User: The target is a Co-chaperone DjlA N-terminal domain-containing protein from Rhodobacterales.

Target sequence: MIDALRSLFRPDAAPRSEVSADVAVAALLVDAARADDQYKPEERRAVVALLEHMFGLEHPEAELLCEKGEAAQAAAADIVRFTRVVKFAMEEDERIRLMEALWEIVLIDRDRDPEEDALLRRLAPLLAVSDHDSALGRQRVLARLAAG

Starting nanobody, numbered sequentially: QVQLVESGGGSVQAGGSLRLSCAASGKIDLRRLVGWFRQAPGKEREGVAALSSIASRIYYADSVKGRFTVSLDNAKNTVYLQMNSLKPEDTALYYCAAARSIFGKYPDPEAYLYWGQGTQVTVSA

Predicted starting complex, target first:
Amino acid sequence: MIDALRSLFRPDAAPRSEVSADVAVAALLVDAARADDQYKPEERRAVVALLEHMFGLEHPEAELLCEKGEAAQAAAADIVRFTRVVKFAMEEDERIRLMEALWEIVLIDRDRDPEEDALLRRLAPLLAVSDHDSALGRQRVLARLAAG
Amino acid sequence: QVQLVESGGGSVQAGGSLRLSCAASGKIDLRRLVGWFRQAPGKEREGVAALSSIASRIYYADSVKGRFTVSLDNAKNTVYLQMNSLKPEDTALYYCAAARSIFGKYPDPEAYLYWGQGTQVTVSA
């Protein structure tokens, strides 16, 4: 009761049902990994590794955050719940970093499904990331994969 | 200039408590990432506690878990460190630090851009 009233009087407070920014990031990465109807172990390992790097987490902590992201993604009616959190909570350079991470997940198997590209094209404006910055992020991922 | 100003340091007997405060100038948003570090004479600076309310993440060093609590008063742009059950090994100069990114390793000083001048905590046996 008292916490709900305080939320009403704090204009910068997130809606009661919103996930935290760390869970929103994890859920979006999981959503990208699930875009081709399969959630491959390789893609899941990439999600965990990205969470380790982005948040400076030890492996068990990143594994737990990934599990929270999986649960949140599975429970959500659509991704707008997560993209709203990211737009509200993150600066432009952080959103571009996330967009690049999303491309890394999609490009991991090298055999791109057109529906994965369509997902990421829809996601970029929802994250307030320009088509140009999204395309540059994709190119950085492809360059990294080619080098090695 | 951007400033972080610590206060609340002092001398206390072992088992006692202190509450440190760190007030930020209006250009620093402590909701993103704020942390407390300490440096004892002859030792490396170490991360003690950190908080991102935006990312809903909290860090505590193993040596202080259960004894120290970090919290943020967003309205006052002030972070606190409540230090209970103090031990002589907690004696150090305590620094407040802040970053603009919610990403990075929270106990790593390299993650932080802004630093205060420090406040001394001395715990007598």

Reply: All structures and binding outcomes here are computed predictions, not measurements.

User: The first edit is G to W at position 104, in the binder's CDR3. The glycine shares a backbone hydrogen bond with target M54. What happens?

Reply: Predicted affinity decreases sharply, and no reliable binding arrangement emerges. Tryptophan probably cannot fit where the backbones meet, so the start remains the reference.

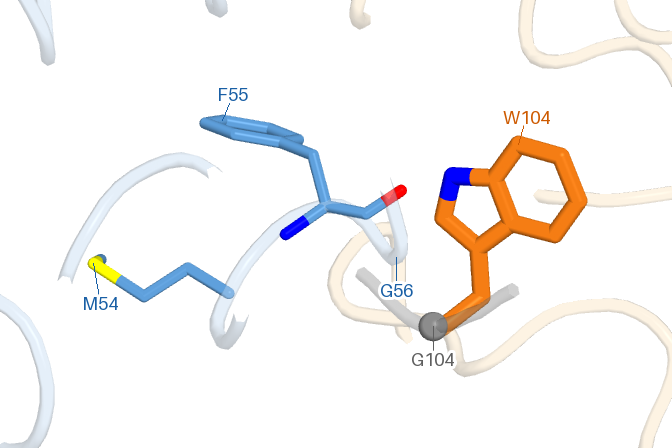
G to W at position 104 near target M54, F55 and G56, with the old side chain gray, the new orange and the target blue. Only one of the repeated predictions is pictured each time, with dashes for its possible hydrogen bonds; the text goes by what most predictions agree on, which may be fewer bonds.

User: What about S to Y at position 56, in CDR2? The serine grazes target S20 and D22.

Reply: Predicted binding is weaker, with an uncertain pose. The ring may be too bulky here.

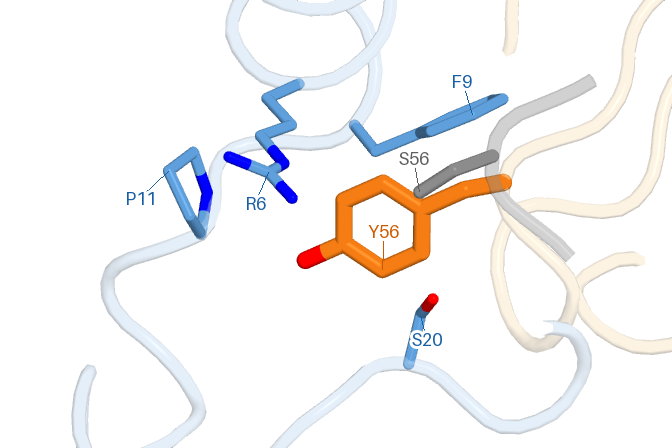
S to Y at position 56, near target F9 and S20.

User: And R to H at position 57? This CDR2 arginine rests against target F55 and L57.

Reply: Predicted affinity decreases, and the binder's placement is unclear. Histidine likely lacks arginine's reach and dependable charge.

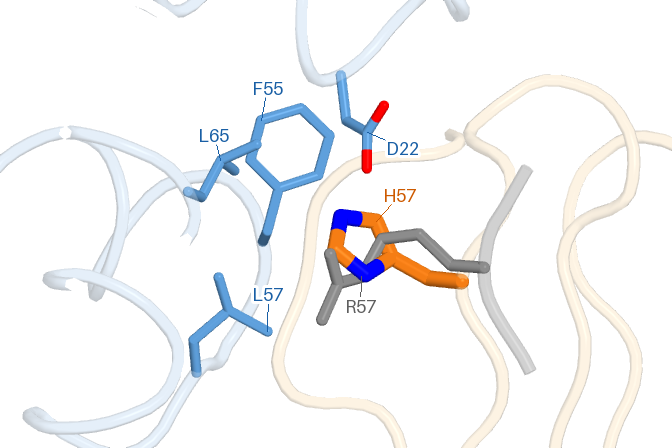
R to H at position 57, near target D22, F55 and L57.

User: Next is F to L at position 103, in CDR3. The ring contacts target M54, F55, M90 and E94.

Reply: This design has weaker predicted binding and no dependable pose. Leucine is also hydrophobic, but probably fills this patch less fully.

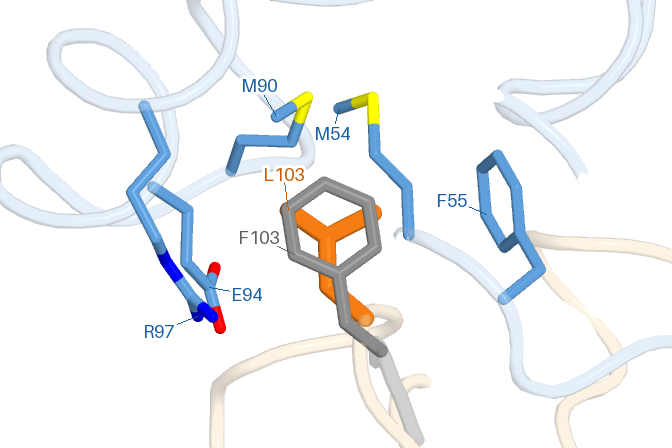
F to L at position 103, near target M54, F55 and M90.

User: How about R to F at position 57, again replacing the arginine against target F55 and L57?

Reply: Predicted affinity decreases, leaving the pose unresolved. Both ring substitutions suggest a need for flexibility or positive charge, given the acidic target residues nearby.

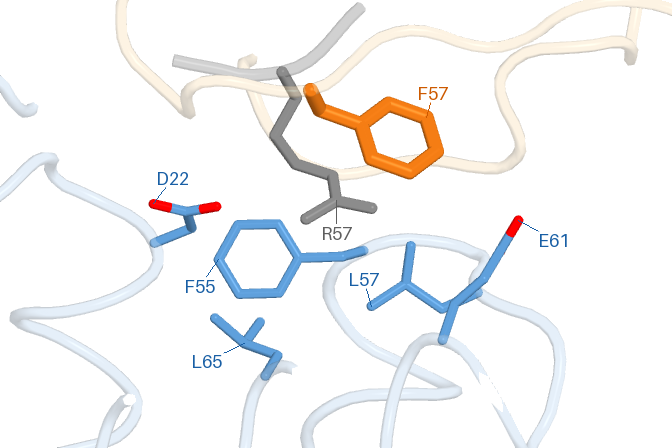
R to F at position 57, near target D22, L57 and E61.

User: What does I to P at position 102 do? This CDR3 residue's backbone hydrogen-bonds to target E94.

Reply: It makes predicted binding weaker and the arrangement uncertain. Proline has no backbone NH to donate, which probably costs that bond.

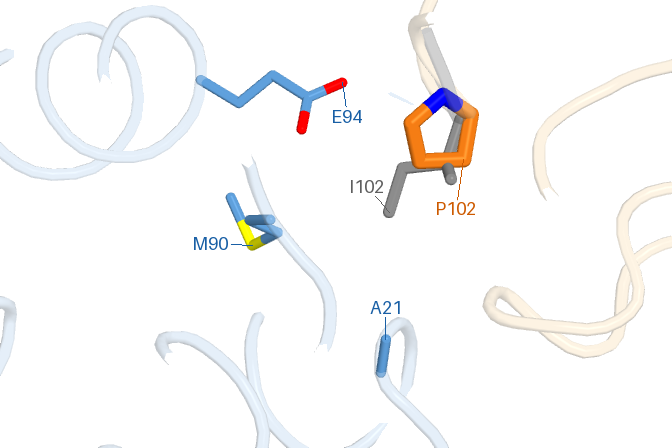
I to P at position 102, near target M90 and E94.

User: And S to N at position 101, where the CDR3 serine hydrogen-bonds to target E94?

Reply: Predicted affinity is essentially unchanged, and the reference stays. Asparagine only brushes target D93 and E94, so the serine's bond seems dispensable.

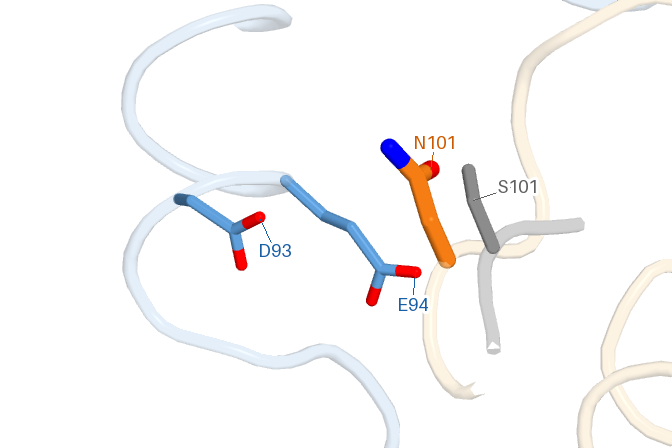
S to N at position 101, near target D93 and E94.

User: What about I to E at position 102, whose backbone bonds to target E94?

Reply: Predicted binding is much weaker, with no trustworthy pose. Glutamate keeps the backbone NH, but likely brings an unwelcome negative charge beside target E94 and its hydrophobic neighbours.

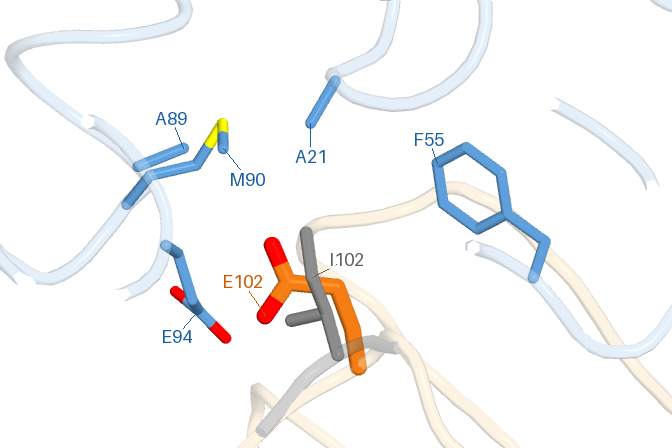
I to E at position 102, overlaid on the reference pose near target F55, M90 and E94.

User: Next is A to F at position 55, in CDR2. The alanine lightly touches target S20, A21 and D22.

Reply: Predicted affinity decreases, and the complex is poorly defined. There may be too little room for a ring.

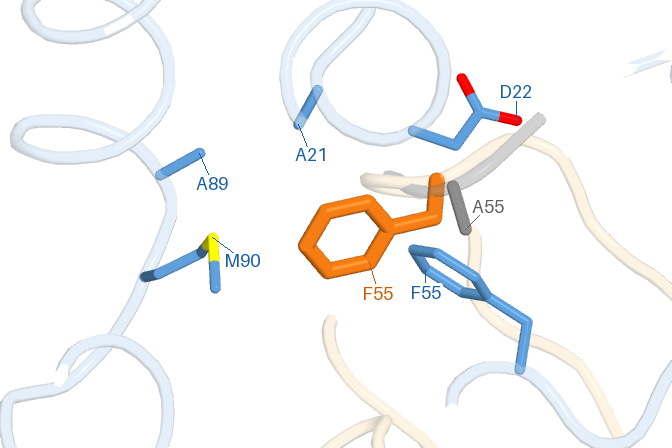
A to F at position 55, near target A21 and D22.

User: And S to F at position 56, replacing the serine that skims target S20 and D22?

Reply: Predicted binding is weaker, without a settled pose. The similar result with tyrosine points to bulk as the problem.

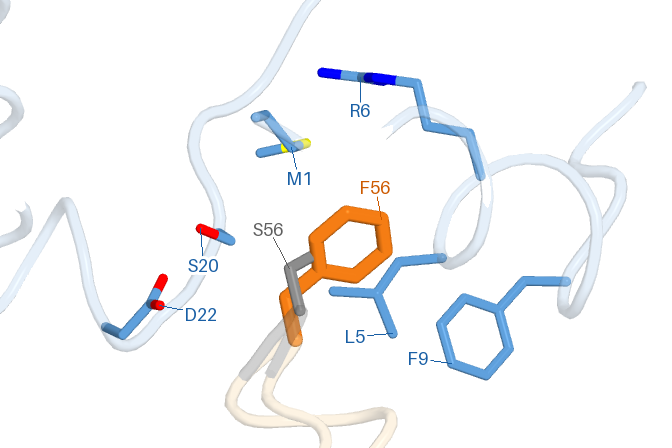
S to F at position 56, near target F9, S20 and D22.

User: What about S to G at position 101, removing the side chain that hydrogen-bonds to target E94?

Reply: Predicted affinity increases greatly, and this design becomes the reference. Glycine hardly reaches target E94, but binder I102 now meets target F55. Binder R32 also settles against target A89 and hydrogen-bonds to the backbone of target F88. Glycine's flexibility may let the loops seat more closely, which asparagine would not offer.

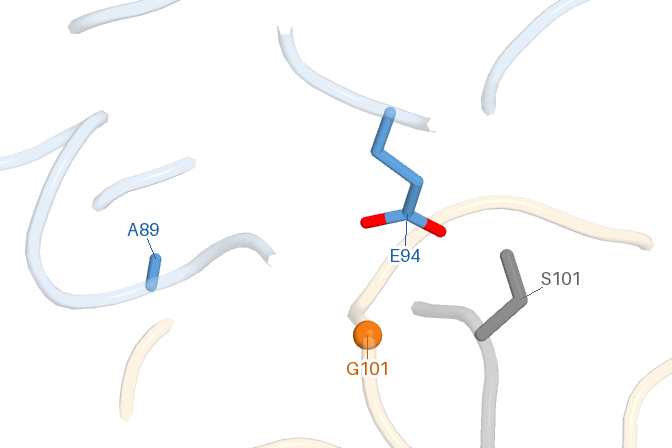
S to G at position 101, near target A89 and E94.

User: How does S to V at position 56 compare? The serine still just grazes target S20 and D22.

Reply: Predicted binding is far weaker. Valine contacts target S20 and binder I102 gains target A21, but binder R57 loses its contact with target D22. All three larger, less polar replacements suggest that this position needs to stay small or polar.

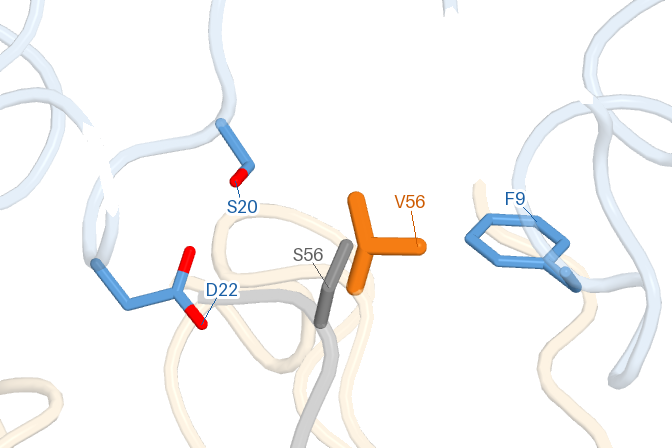
S to V at position 56, near target S20 and D22.

User: Next is R to F at position 32, in CDR1. The arginine hydrogen-bonds to the backbones of target F88 and A89, leans on A89 and forms a salt bridge with target E91.

Reply: There is a large decrease in predicted affinity. Phenylalanine keeps only the packing against target A89. Binder R100 gains contact with target E91, while binder R57 loses a salt bridge with target D22. The ring's inability to replace arginine's polar bonds is the likely cause.

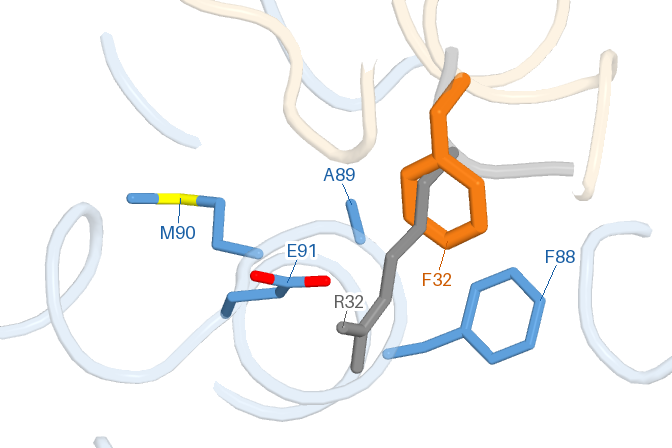
R to F at position 32, near target F88, A89 and E91.

User: And A to E at position 55, where alanine brushes target S20, A21 and D22?

Reply: Predicted binding is much weaker, and no clear pose emerges. Like phenylalanine, glutamate may crowd the site, and it could also repel target D22.

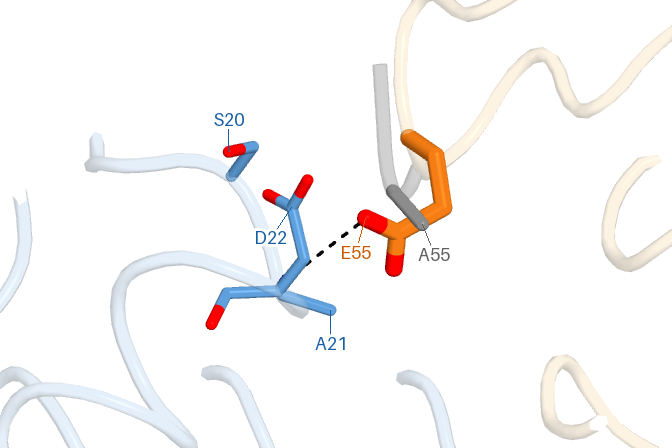
A to E at position 55, near target S20, A21 and D22.

User: What about I to L at position 54, in CDR2? Isoleucine shares a backbone hydrogen bond with target A21 and lies against target F88 and A89.

Reply: Predicted affinity increases, making this the new reference. Leucine keeps those contacts, while binder A55 now presses against target D22 and binder I102 against target A21. Moving the branch away from the backbone may allow a snugger fit.

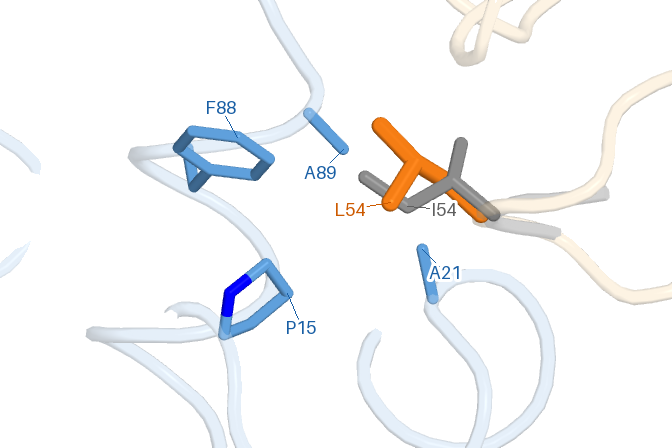
I to L at position 54, near target A21, F88 and A89.

User: And R to Y at position 32? Arginine still bonds to the backbones of target F88 and A89, contacts A89 and pairs with E91's charge.

Reply: Predicted binding is weaker. Tyrosine touches and hydrogen-bonds to target E91, but the salt bridge and backbone bonds disappear. Binder R31 also loses target F88, and binder I102 loses target A21 and A89. Neither ring seems able to match arginine's charge and multiple donors.

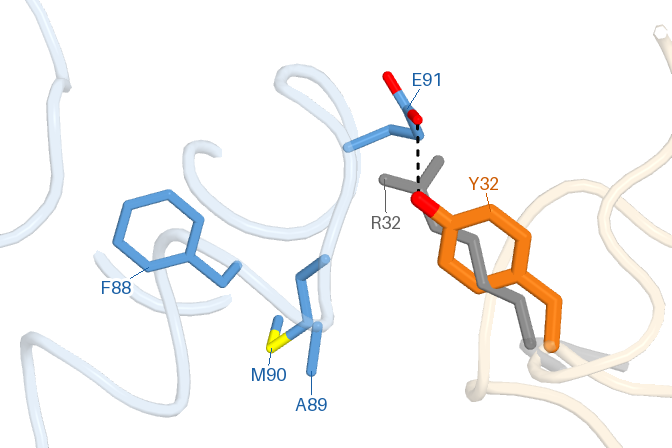
R to Y at position 32, near target F88, A89 and E91.

User: What does A to N at position 111 do? This CDR3 alanine has no lasting target contact.

Reply: Predicted affinity holds about level, so the reference stands. Asparagine stays off the target too, which likely explains the result, although binder A55 loses its contact with target D22.

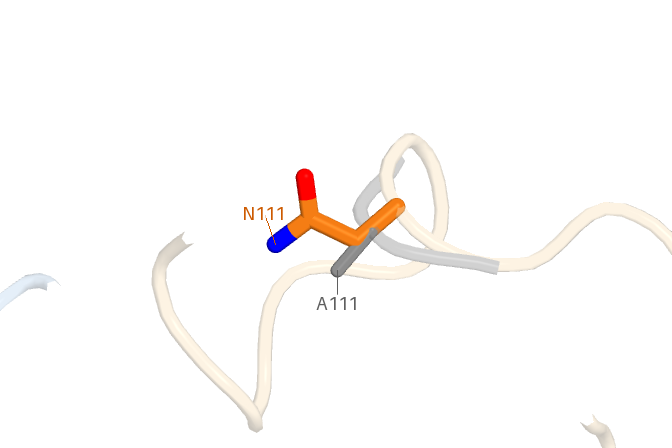
A to N at position 111, with no target residue close enough to draw.

User: And P to L at position 107, another CDR3 residue without lasting target contact?

Reply: Predicted binding is stronger, and the edit is kept. Leucine stays off the target, yet binder R32 gains target M90, and binder Y59 touches and hydrogen-bonds to target E61. Direct contacts at 107 cannot explain this; replacing proline may reshape the loop.

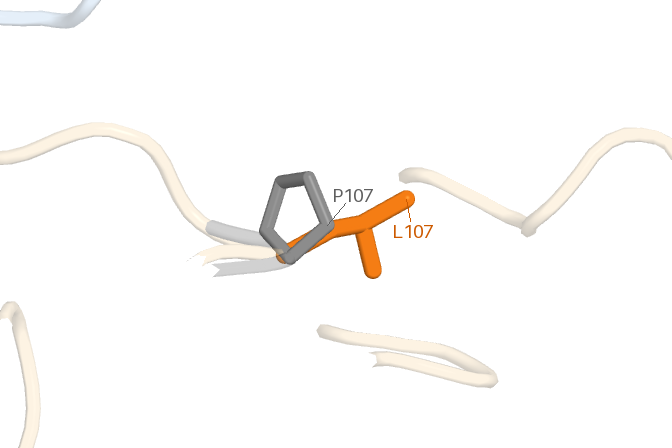
P to L at position 107, with no target residue close enough to draw.

User: Which design comes out best overall?

Reply: That last one, combining S to G at position 101, I to L at position 54 and P to L at position 107. Its predicted binding is far stronger than the start's, with a confidently modelled interface.

Final sequence: QVQLVESGGGSVQAGGSLRLSCAASGKIDLRRLVGWFRQAPGKEREGVAALSSLASRIYYADSVKGRFTVSLDNAKNTVYLQMNSLKPEDTALYYCAAARGIFGKYLDPEAYLYWGQGTQVTVSA

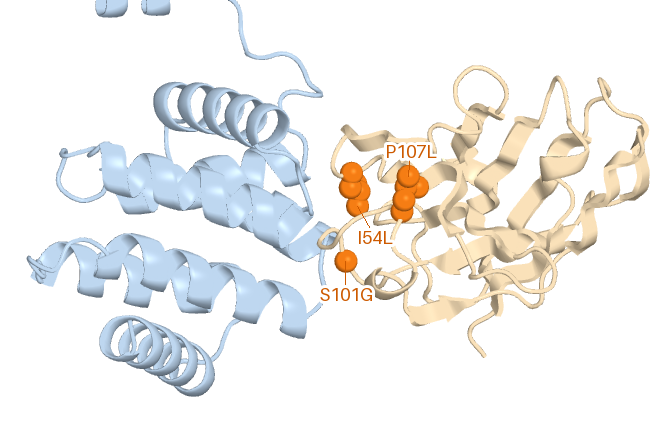
The final complex, with the target pale blue, the binder pale orange and the changed side chains as orange spheres.

User: What does this target want from a binder?

Reply: The predictions favor a hydrophobic centre flanked by positive charges. Binder F103 supplies a large ring against target V25, M54, F55 and M90. Binder I102 adds nonpolar contact beside it, and both backbones hydrogen-bond to target E94. Binder L54 covers target F88 and A89, while backbone bonds join it to target A21 and binder G104 to target M54.

On the flanks, arginine is favored at binder position 32, pairing with target E91, and at 57, pairing with target D22 and E61. Binder positions 55 and 56 do best small, 101 and 104 as glycine, and 107 as leucine rather than proline.

The predictions argue against rings at 32 and 57, bulk at 55, 56 and 104, negative charge at 55 and 102, proline at 102, and shrinking 103 to leucine.